User: The target is a bacterial LexA repressor DNA-binding domain-containing protein.

Target sequence: MKAYKDQRYTRKQGQYLAFIYYYMKINKMAPSESDMAKYFEVASSTVHGMVRELKAKKLIKSEAGKARSIQLMISRDELPDLE

Starting antibody Fv: VH: EVQLVESGGGLVQPGGSLRLSCAASGFTLSKYSLNWVRQAPGKGLEWVGEIRAKKFGGTTHYAESVKGRFTISRDDSKNSLYLQMNSLKTEDTAVYYCARKRRFRINNVLIPTAMEPWGQGTTVTVSS VL: DIVMTQTPLSLSVTPGQPASISCKSSQSVTKNFDIDFLNWVLQKPGQSPQRLIYEASNRESGVPDRFSGSGSGTDFTLKISRVEAEDVGVYYCMQILSRVTFGQGTKLEIK

Backbone model:
């Protein structure tokens, strides 16, 4: 039996969403873009672009100019496993 | 597509040896912990052993029932996992699965999150 | 090792009726930040195991909402609100907190 995940996001977008979920659960605060860049081993510009895409899809929201303000707009059962 | 495919099963006499392979596609095998799980005919699932991702030390671990006889290894250049089985016994007769176990580390906290995919299995029969 | 104990080991259910499977662990499989390292897998006849429920209560994509998981710590339950013919197979609870261990399995059949 093959299970299908929500098609609201790409595989890579899903990894960022899962990271945000687990980071918040473990650390009791939202990750910074620097935390994401470190985890995914990518440039900060790549993370910034990804955050913009996720916001445009209404999968996250955040406050402009405020660090660590990311909030998930979907639930855990809509998220993939973090790799 | 993320996939694991086992091979190398067959009929072997007690005391013999056999080497199973598990080929990974769609992901880099060395980034994950890999497990061997077996299922004797008509029985439940039994963990056999694991090899951890390289970034978590690359260590191997075995069930007591196979320790000293079975060896897990991987070949990064072939993106493949191996199970070398020596001194085989009739109770080793089973379908052997490989399965990927995922872990991640956030702020020095190591969290296991998933055990998937599973391969289709390869059958080992140890019989006189 | 963490011992996983399932009850019952066999179920025979009339289509449309509910089913419930219990899984108990010898040690807690819940971390301090409330992650339950308990999976339910289904092995349909002739197939390899496939994940059904992860983190005790989250359905894998494509799993019908008639399946639900609950529990924490050492006591977990899988429920099927209305059993269908496609649900036949062996259900295993599996903990992934430490060395992976499995319950004995529960064979579900339609009568």

Expert: All structures and binding outcomes here are computed predictions, not measurements.

User: With each chain numbered sequentially, H: and L: marking the antibody's heavy and light chains and target residues unprefixed, what does L:F33L + L:E55Q do? L:F33 rests on I26, while L:E55 packs against and hydrogen-bonds to Y22 and forms a salt bridge with R76.

Expert: The mutant ranks lower, so the start remains the working design. L:L33 only grazes K25. L:Q55 keeps the Y22 contacts but holds R76 through a hydrogen bond instead. Losing either the charge pairing or the aromatic ring could be responsible.

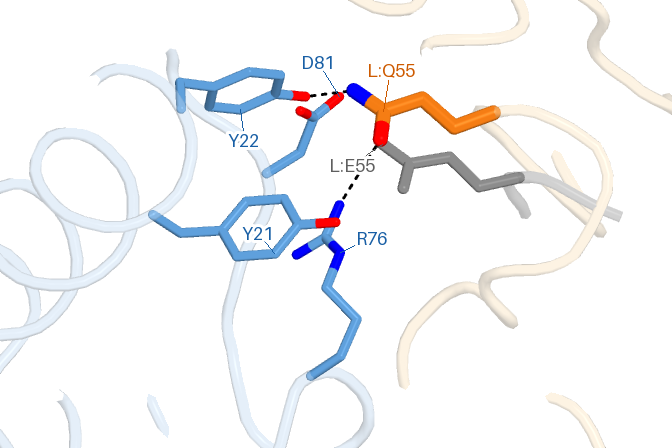
L:E55Q near Y22 and R76, with the old side chain gray, the new one orange and target residues blue. Throughout, dashed lines are the polar contacts of just the one model drawn; the text follows the consensus of the predictions, so the two can differ.

User: What about H:N107Y + L:S61Y? H:N107, in CDR-H3, hydrogen-bonds to N27, and L:S61, in CDR-L2, brushes Y4.

Expert: The modelled interaction gets weaker. No reliable pose emerges, so it is only a guess that a bulky tyrosine fits poorly at one of these sites.

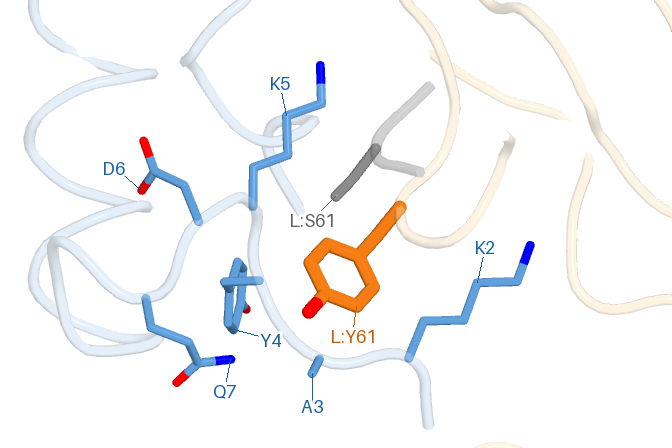
L:S61Y beside the target stretch from K2 to Q7.

User: And H:Y32H + L:I35Q? H:Y32 just reaches E83, while L:I35, in CDR-L1, lies against Y22 and K25.

Expert: This ranks far lower, and the antibody cannot be placed with confidence. Polar glutamine may be a poor partner for the Y22 ring and the hydrocarbon stem of K25, though the heavy-chain change could contribute.

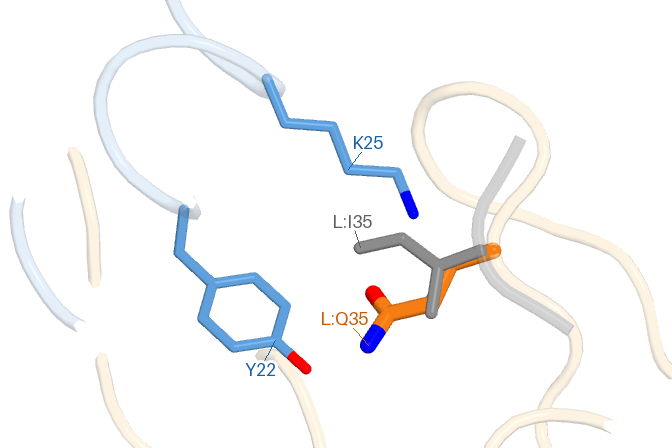
L:I35Q with Y22 and K25.

User: H:R102, in CDR-H3, packs against D81 and E83 and forms salt bridges with them. What happens with H:R102S?

Expert: The modelled interface improves, and this becomes the working design. Serine makes no lasting target contact, and L:Y54 loses a hydrogen bond to the R76 side chain. The contacts do not explain the gain. Perhaps confining a long, flexible arginine costs more than its salt bridges return.

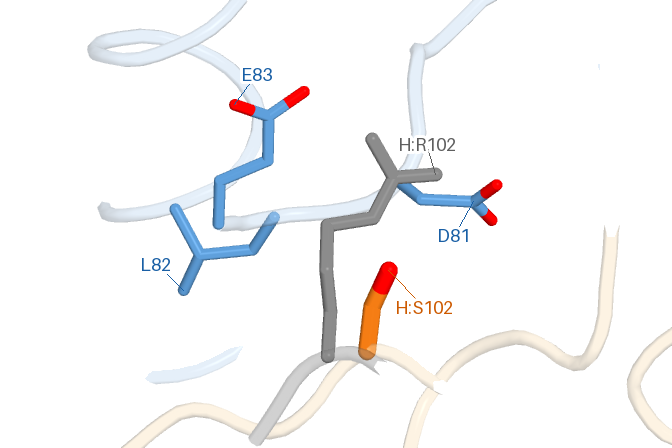
H:R102S beside D81, L82 and E83.

User: How does H:R105F + L:F33N fare? H:R105 skims Y39, and L:F33 now sits against K25 and I26.

Expert: It ranks lower than the working design. H:F105 still only skims Y39. L:N33 hydrogen-bonds to the backbone of K25 and I26 and touches K28. Those polar bonds may not repay the lost aromatic packing, but neither change is isolated.

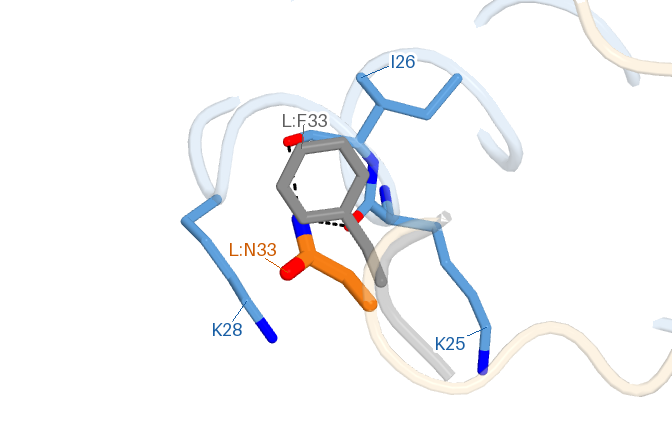
L:F33N with K25, I26 and K28.

User: L:N58, in CDR-L2, lies against R76 and D77. What does L:N58Y do?

Expert: The ranking is essentially unchanged, so asparagine stays. Tyrosine touches the same residues, and L:E60 gains contact with K2. The site seems to have room for a ring without rewarding it.

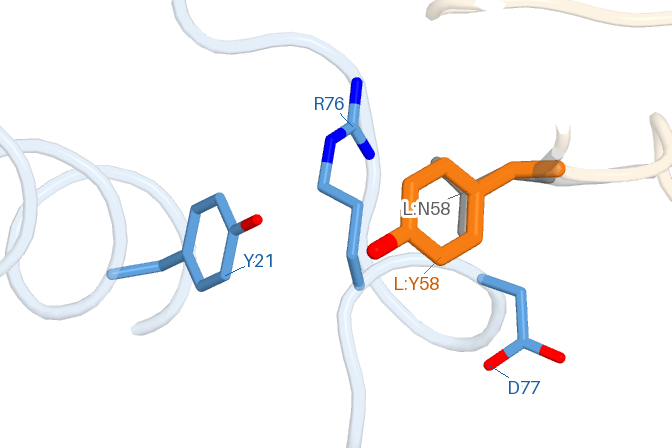
L:N58Y near Y21, R76 and D77.

User: And L:S98T, at a CDR-L3 position with no persistent target contact?

Expert: The modelled interaction stays about level, and the change is not kept. Threonine does not engage the target either, which probably explains why its extra methyl group matters little.

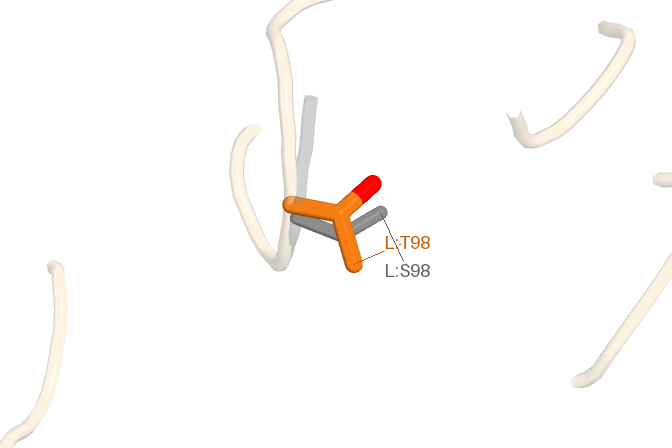
L:S98T, with no target residue near enough to draw.

User: What about L:F33L + L:Y54W? L:F33 contacts K25 and I26. The framework residue L:Y54 leans on R76 and hydrogen-bonds to its backbone.

Expert: The modelled interface deteriorates sharply. The pose shifts, with L:W54 lying against P80 and D81, L:N58 leaving R76, and L:L33 retaining only I26. H:R100 also ends up near the similarly charged R11. The larger indole may not fit beside R76, although the leucine could share the blame.

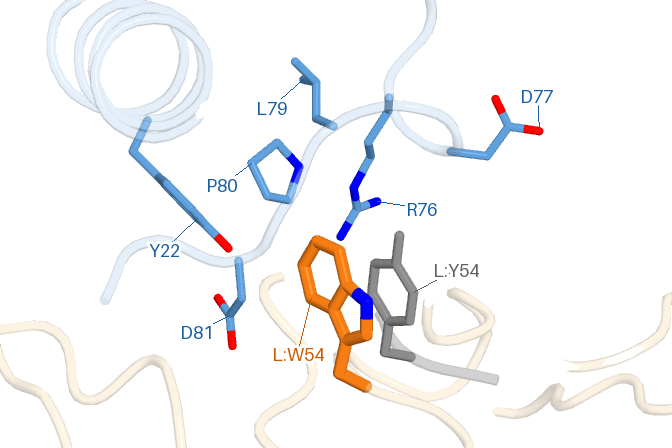
L:Y54W among R76, P80 and D81.

User: How does L:I35W do on its own, where isoleucine packs against Y22 and K25?

Expert: It ranks much lower. Tryptophan keeps those partners and reaches I26, but L:F33 loses K25 and I26, and L:N58 loses R76. The big ring probably crowds out its neighbour L:F33, and a new salt bridge from L:D34 to K25 does not appear to compensate.

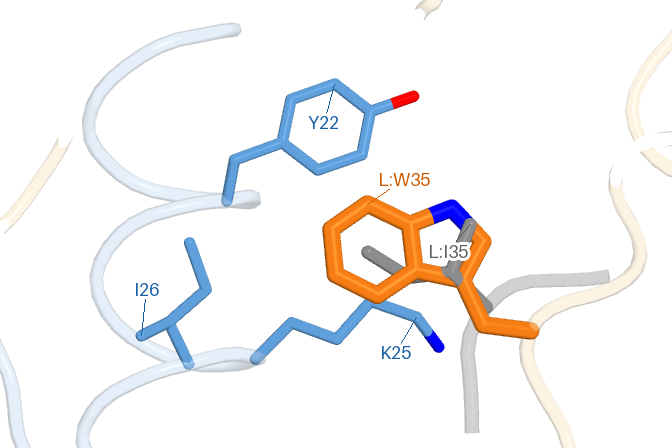
L:I35W with Y22, K25 and I26.

User: What does H:T113E + L:Y54R do? H:T113 touches Y22 and hydrogen-bonds to the L82 backbone, while L:Y54 holds R76.

Expert: The modelled interaction gets far weaker. H:E113 hardly reaches L82, and L:I35 loses Y22. L:R54 gains a salt bridge with D81 and a hydrogen bond to the L79 backbone, but sits close to positive R76. Both repulsion and lost packing around Y22 are plausible causes.

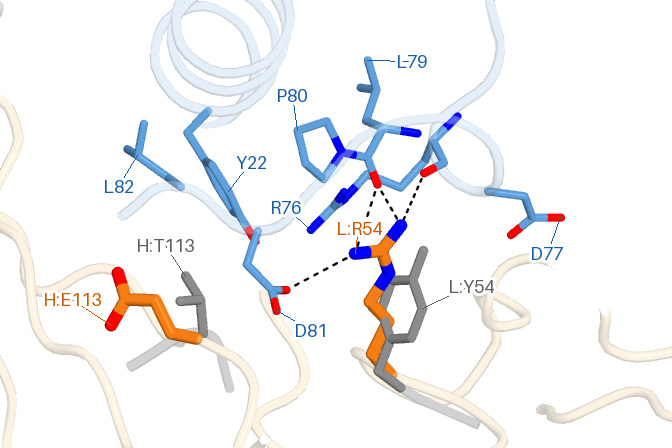
H:T113E + L:Y54R near Y22, R76, D81 and L82.

User: And L:R59Q + L:S61R in CDR-L2? The old residues lightly touch D77 and M1, respectively.

Expert: This ranks about the same, leaving the working design as it is. L:Q59 still grazes D77. L:R61 packs against D6 and hydrogen-bonds to its backbone, while L:F33 loses K25. Contacts at this edge may be worth little, or the gains and losses may cancel.

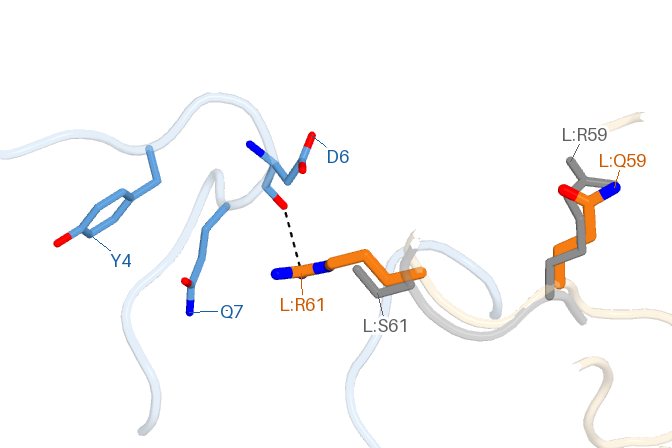
L:R59Q + L:S61R with Y4, D6 and Q7.

User: H:A53, in CDR-H2, has no stable contact with the target. What comes of H:A53S?

Expert: The modelled interface is neither better nor worse to speak of, so alanine stays. Although L:F33 loses K25, the serine itself touches nothing steadily, and its hydroxyl is probably too distant to matter.

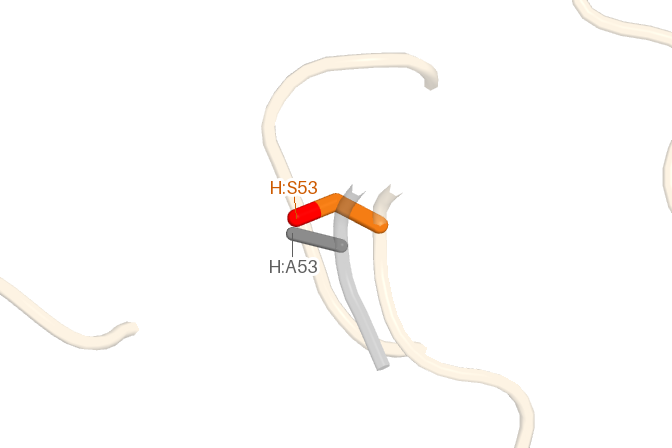
H:A53S, with no target residue within drawing range.

User: What about H:F104E + L:Y54W? H:F104, in CDR-H3, rests against Y22 and L82, and L:Y54 against R76.

Expert: The mutant ranks far lower and has no dependable pose. Putting a carboxylate against aromatic and aliphatic side chains is likely costly. However, L:Y54W also appears in an earlier steep drop, so H:F104E cannot be singled out.

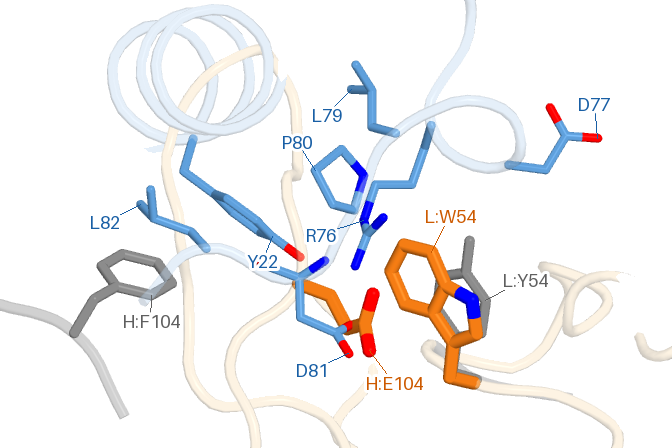
H:F104E + L:Y54W overlaid on the working design's pose, near Y22, R76 and L82.

User: How does H:T113Q + L:E55R fare? Both old residues touch Y22, with H:T113 also bonding to the L82 backbone and L:E55 pairing with R76.

Expert: The modelled interaction becomes much weaker. The placement is too uncertain to read contacts from. Reversing the charge opposite R76 would be expected to turn attraction into repulsion, and the longer glutamine may add a penalty of its own.

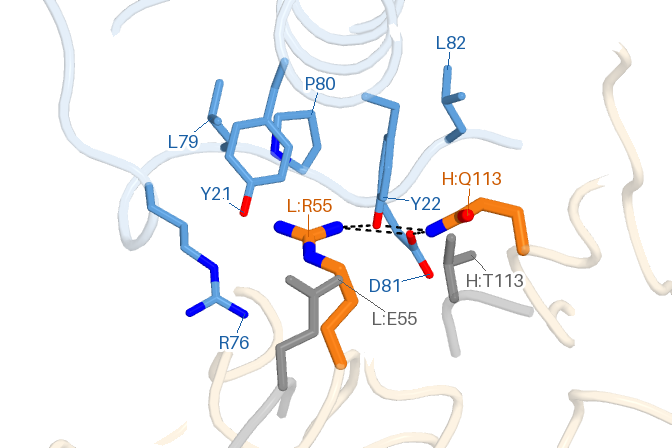
H:T113Q + L:E55R near Y22, R76 and L82.

User: And H:N107S + L:R99L? H:N107 hydrogen-bonds to N27, while L:R99, in CDR-L3, has no regular target partner.

Expert: This ranks higher, and both changes enter the working design. H:S107 preserves the N27 bond, H:V109 gains packing against I26, and L:L99 has no regular partner either. The shorter serine may let CDR-H3 settle against the target helix, but an indirect effect of removing the arginine is also possible.

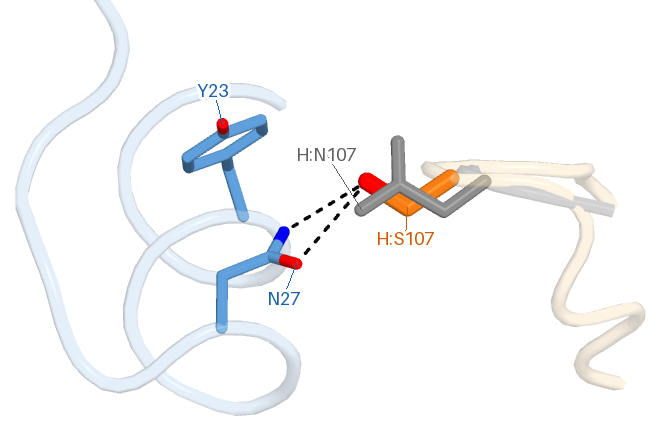
H:N107S beside Y23 and N27.

User: What does L:E55G do, given the glutamate's hydrogen bond and packing with Y22 and its salt bridge to R76?

Expert: The modelled interface deteriorates greatly, and no trustworthy pose remains. Glycine has no side chain to make those contacts and may also loosen the loop. As a lone change, it points to L:E55 itself as important.

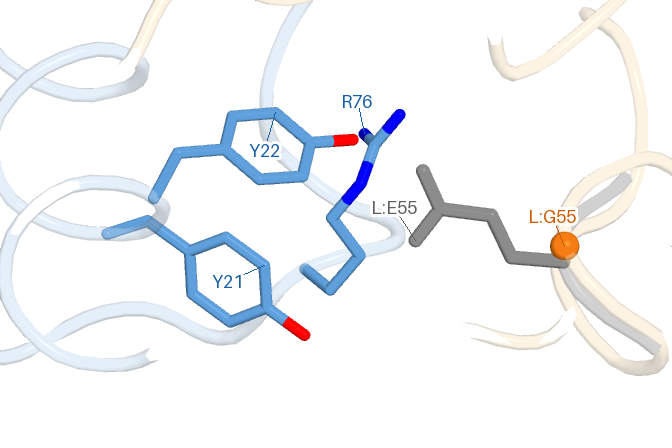
L:E55G overlaid on the working design's pose, with Y21, Y22 and R76.

User: And L:E55Y, replacing the same partner of Y22 and R76?

Expert: It ranks far lower. Tyrosine still packs against Y22 but makes neither the hydrogen bond nor the salt bridge. H:F104 also loses Y22, and H:A114 loses D81. Packing alone apparently cannot replace the carboxylate.

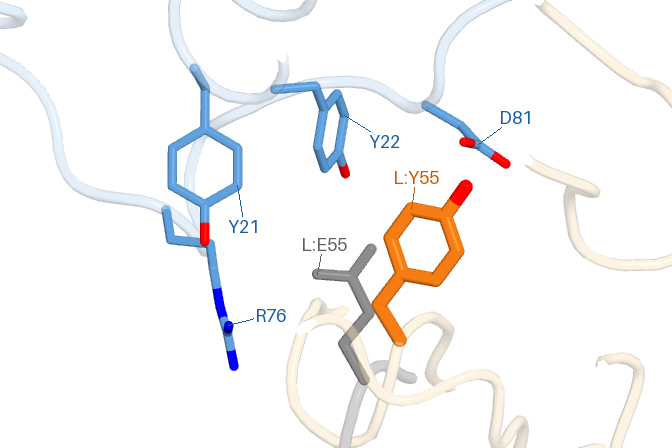
L:E55Y near Y22, R76 and D81.

User: H:E116, in CDR-H3, sits close to D81, another acid. What happens with H:E116D?

Expert: The ranking hardly moves, so glutamate stays. The shorter aspartate is no longer close to D81 and just brushes K2, suggesting that the original repulsion costs little.

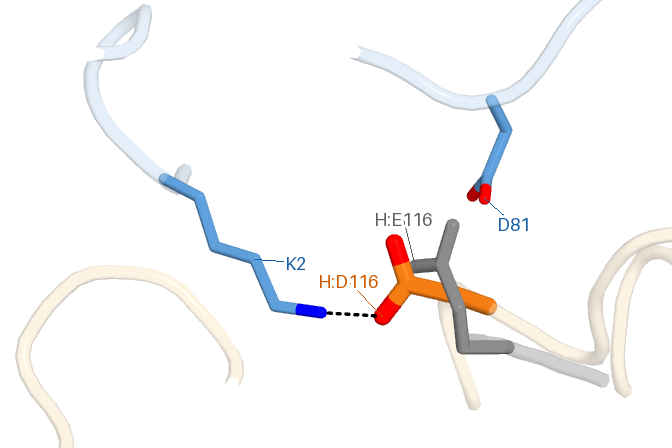
H:E116D with K2 and D81.

User: Which design ranks highest overall?

Expert: The one carrying H:R102S + H:N107S + L:R99L. It ranks far higher than the start, and its interface is predicted with moderate confidence.

Final design: VH: EVQLVESGGGLVQPGGSLRLSCAASGFTLSKYSLNWVRQAPGKGLEWVGEIRAKKFGGTTHYAESVKGRFTISRDDSKNSLYLQMNSLKTEDTAVYYCARKSRFRISNVLIPTAMEPWGQGTTVTVSS VL: DIVMTQTPLSLSVTPGQPASISCKSSQSVTKNFDIDFLNWVLQKPGQSPQRLIYEASNRESGVPDRFSGSGSGTDFTLKISRVEAEDVGVYYCMQILSLVTFGQGTKLEIK

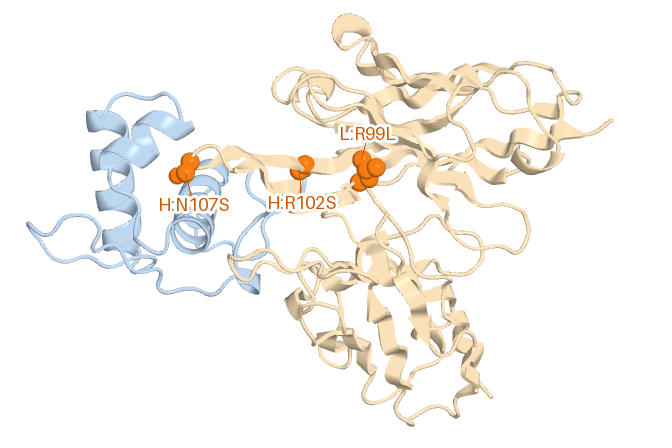
The whole final complex, with the target pale blue, the antibody pale orange and side chains that differ from the start as orange spheres.

User: What does this target want from a binder?

Expert: The predictions favor hydrophobic cover for the helical surface around Y22 and I26. H:F104 lies against Y22 and L82, H:V109 against I26, and H:I106 against F19, Y22, Y23, I26 and Y39, though the last two positions are never varied. Alongside them, the preference seems to be for an aromatic L:F33 and a medium-sized aliphatic L:I35, with a small polar residue at H:107 bonding to N27.

The best-supported polar preference is glutamate at L:55, linking Y22 and R76. Tyrosine at L:54 also appears to suit R76, although that evidence comes only from paired changes. L:R51 pairs with D81, yet serine outranks arginine at H:102, so not every salt bridge to the acidic tail pays its way.

The predictions argue against removing the L:55 carboxylate or putting a bulky ring at L:35 and, less certainly, against tryptophan or arginine at L:54 and acids at H:104 or H:113. The changes at L:58, L:59, L:98, H:53 and H:116 appear tolerated but bring no predicted gain.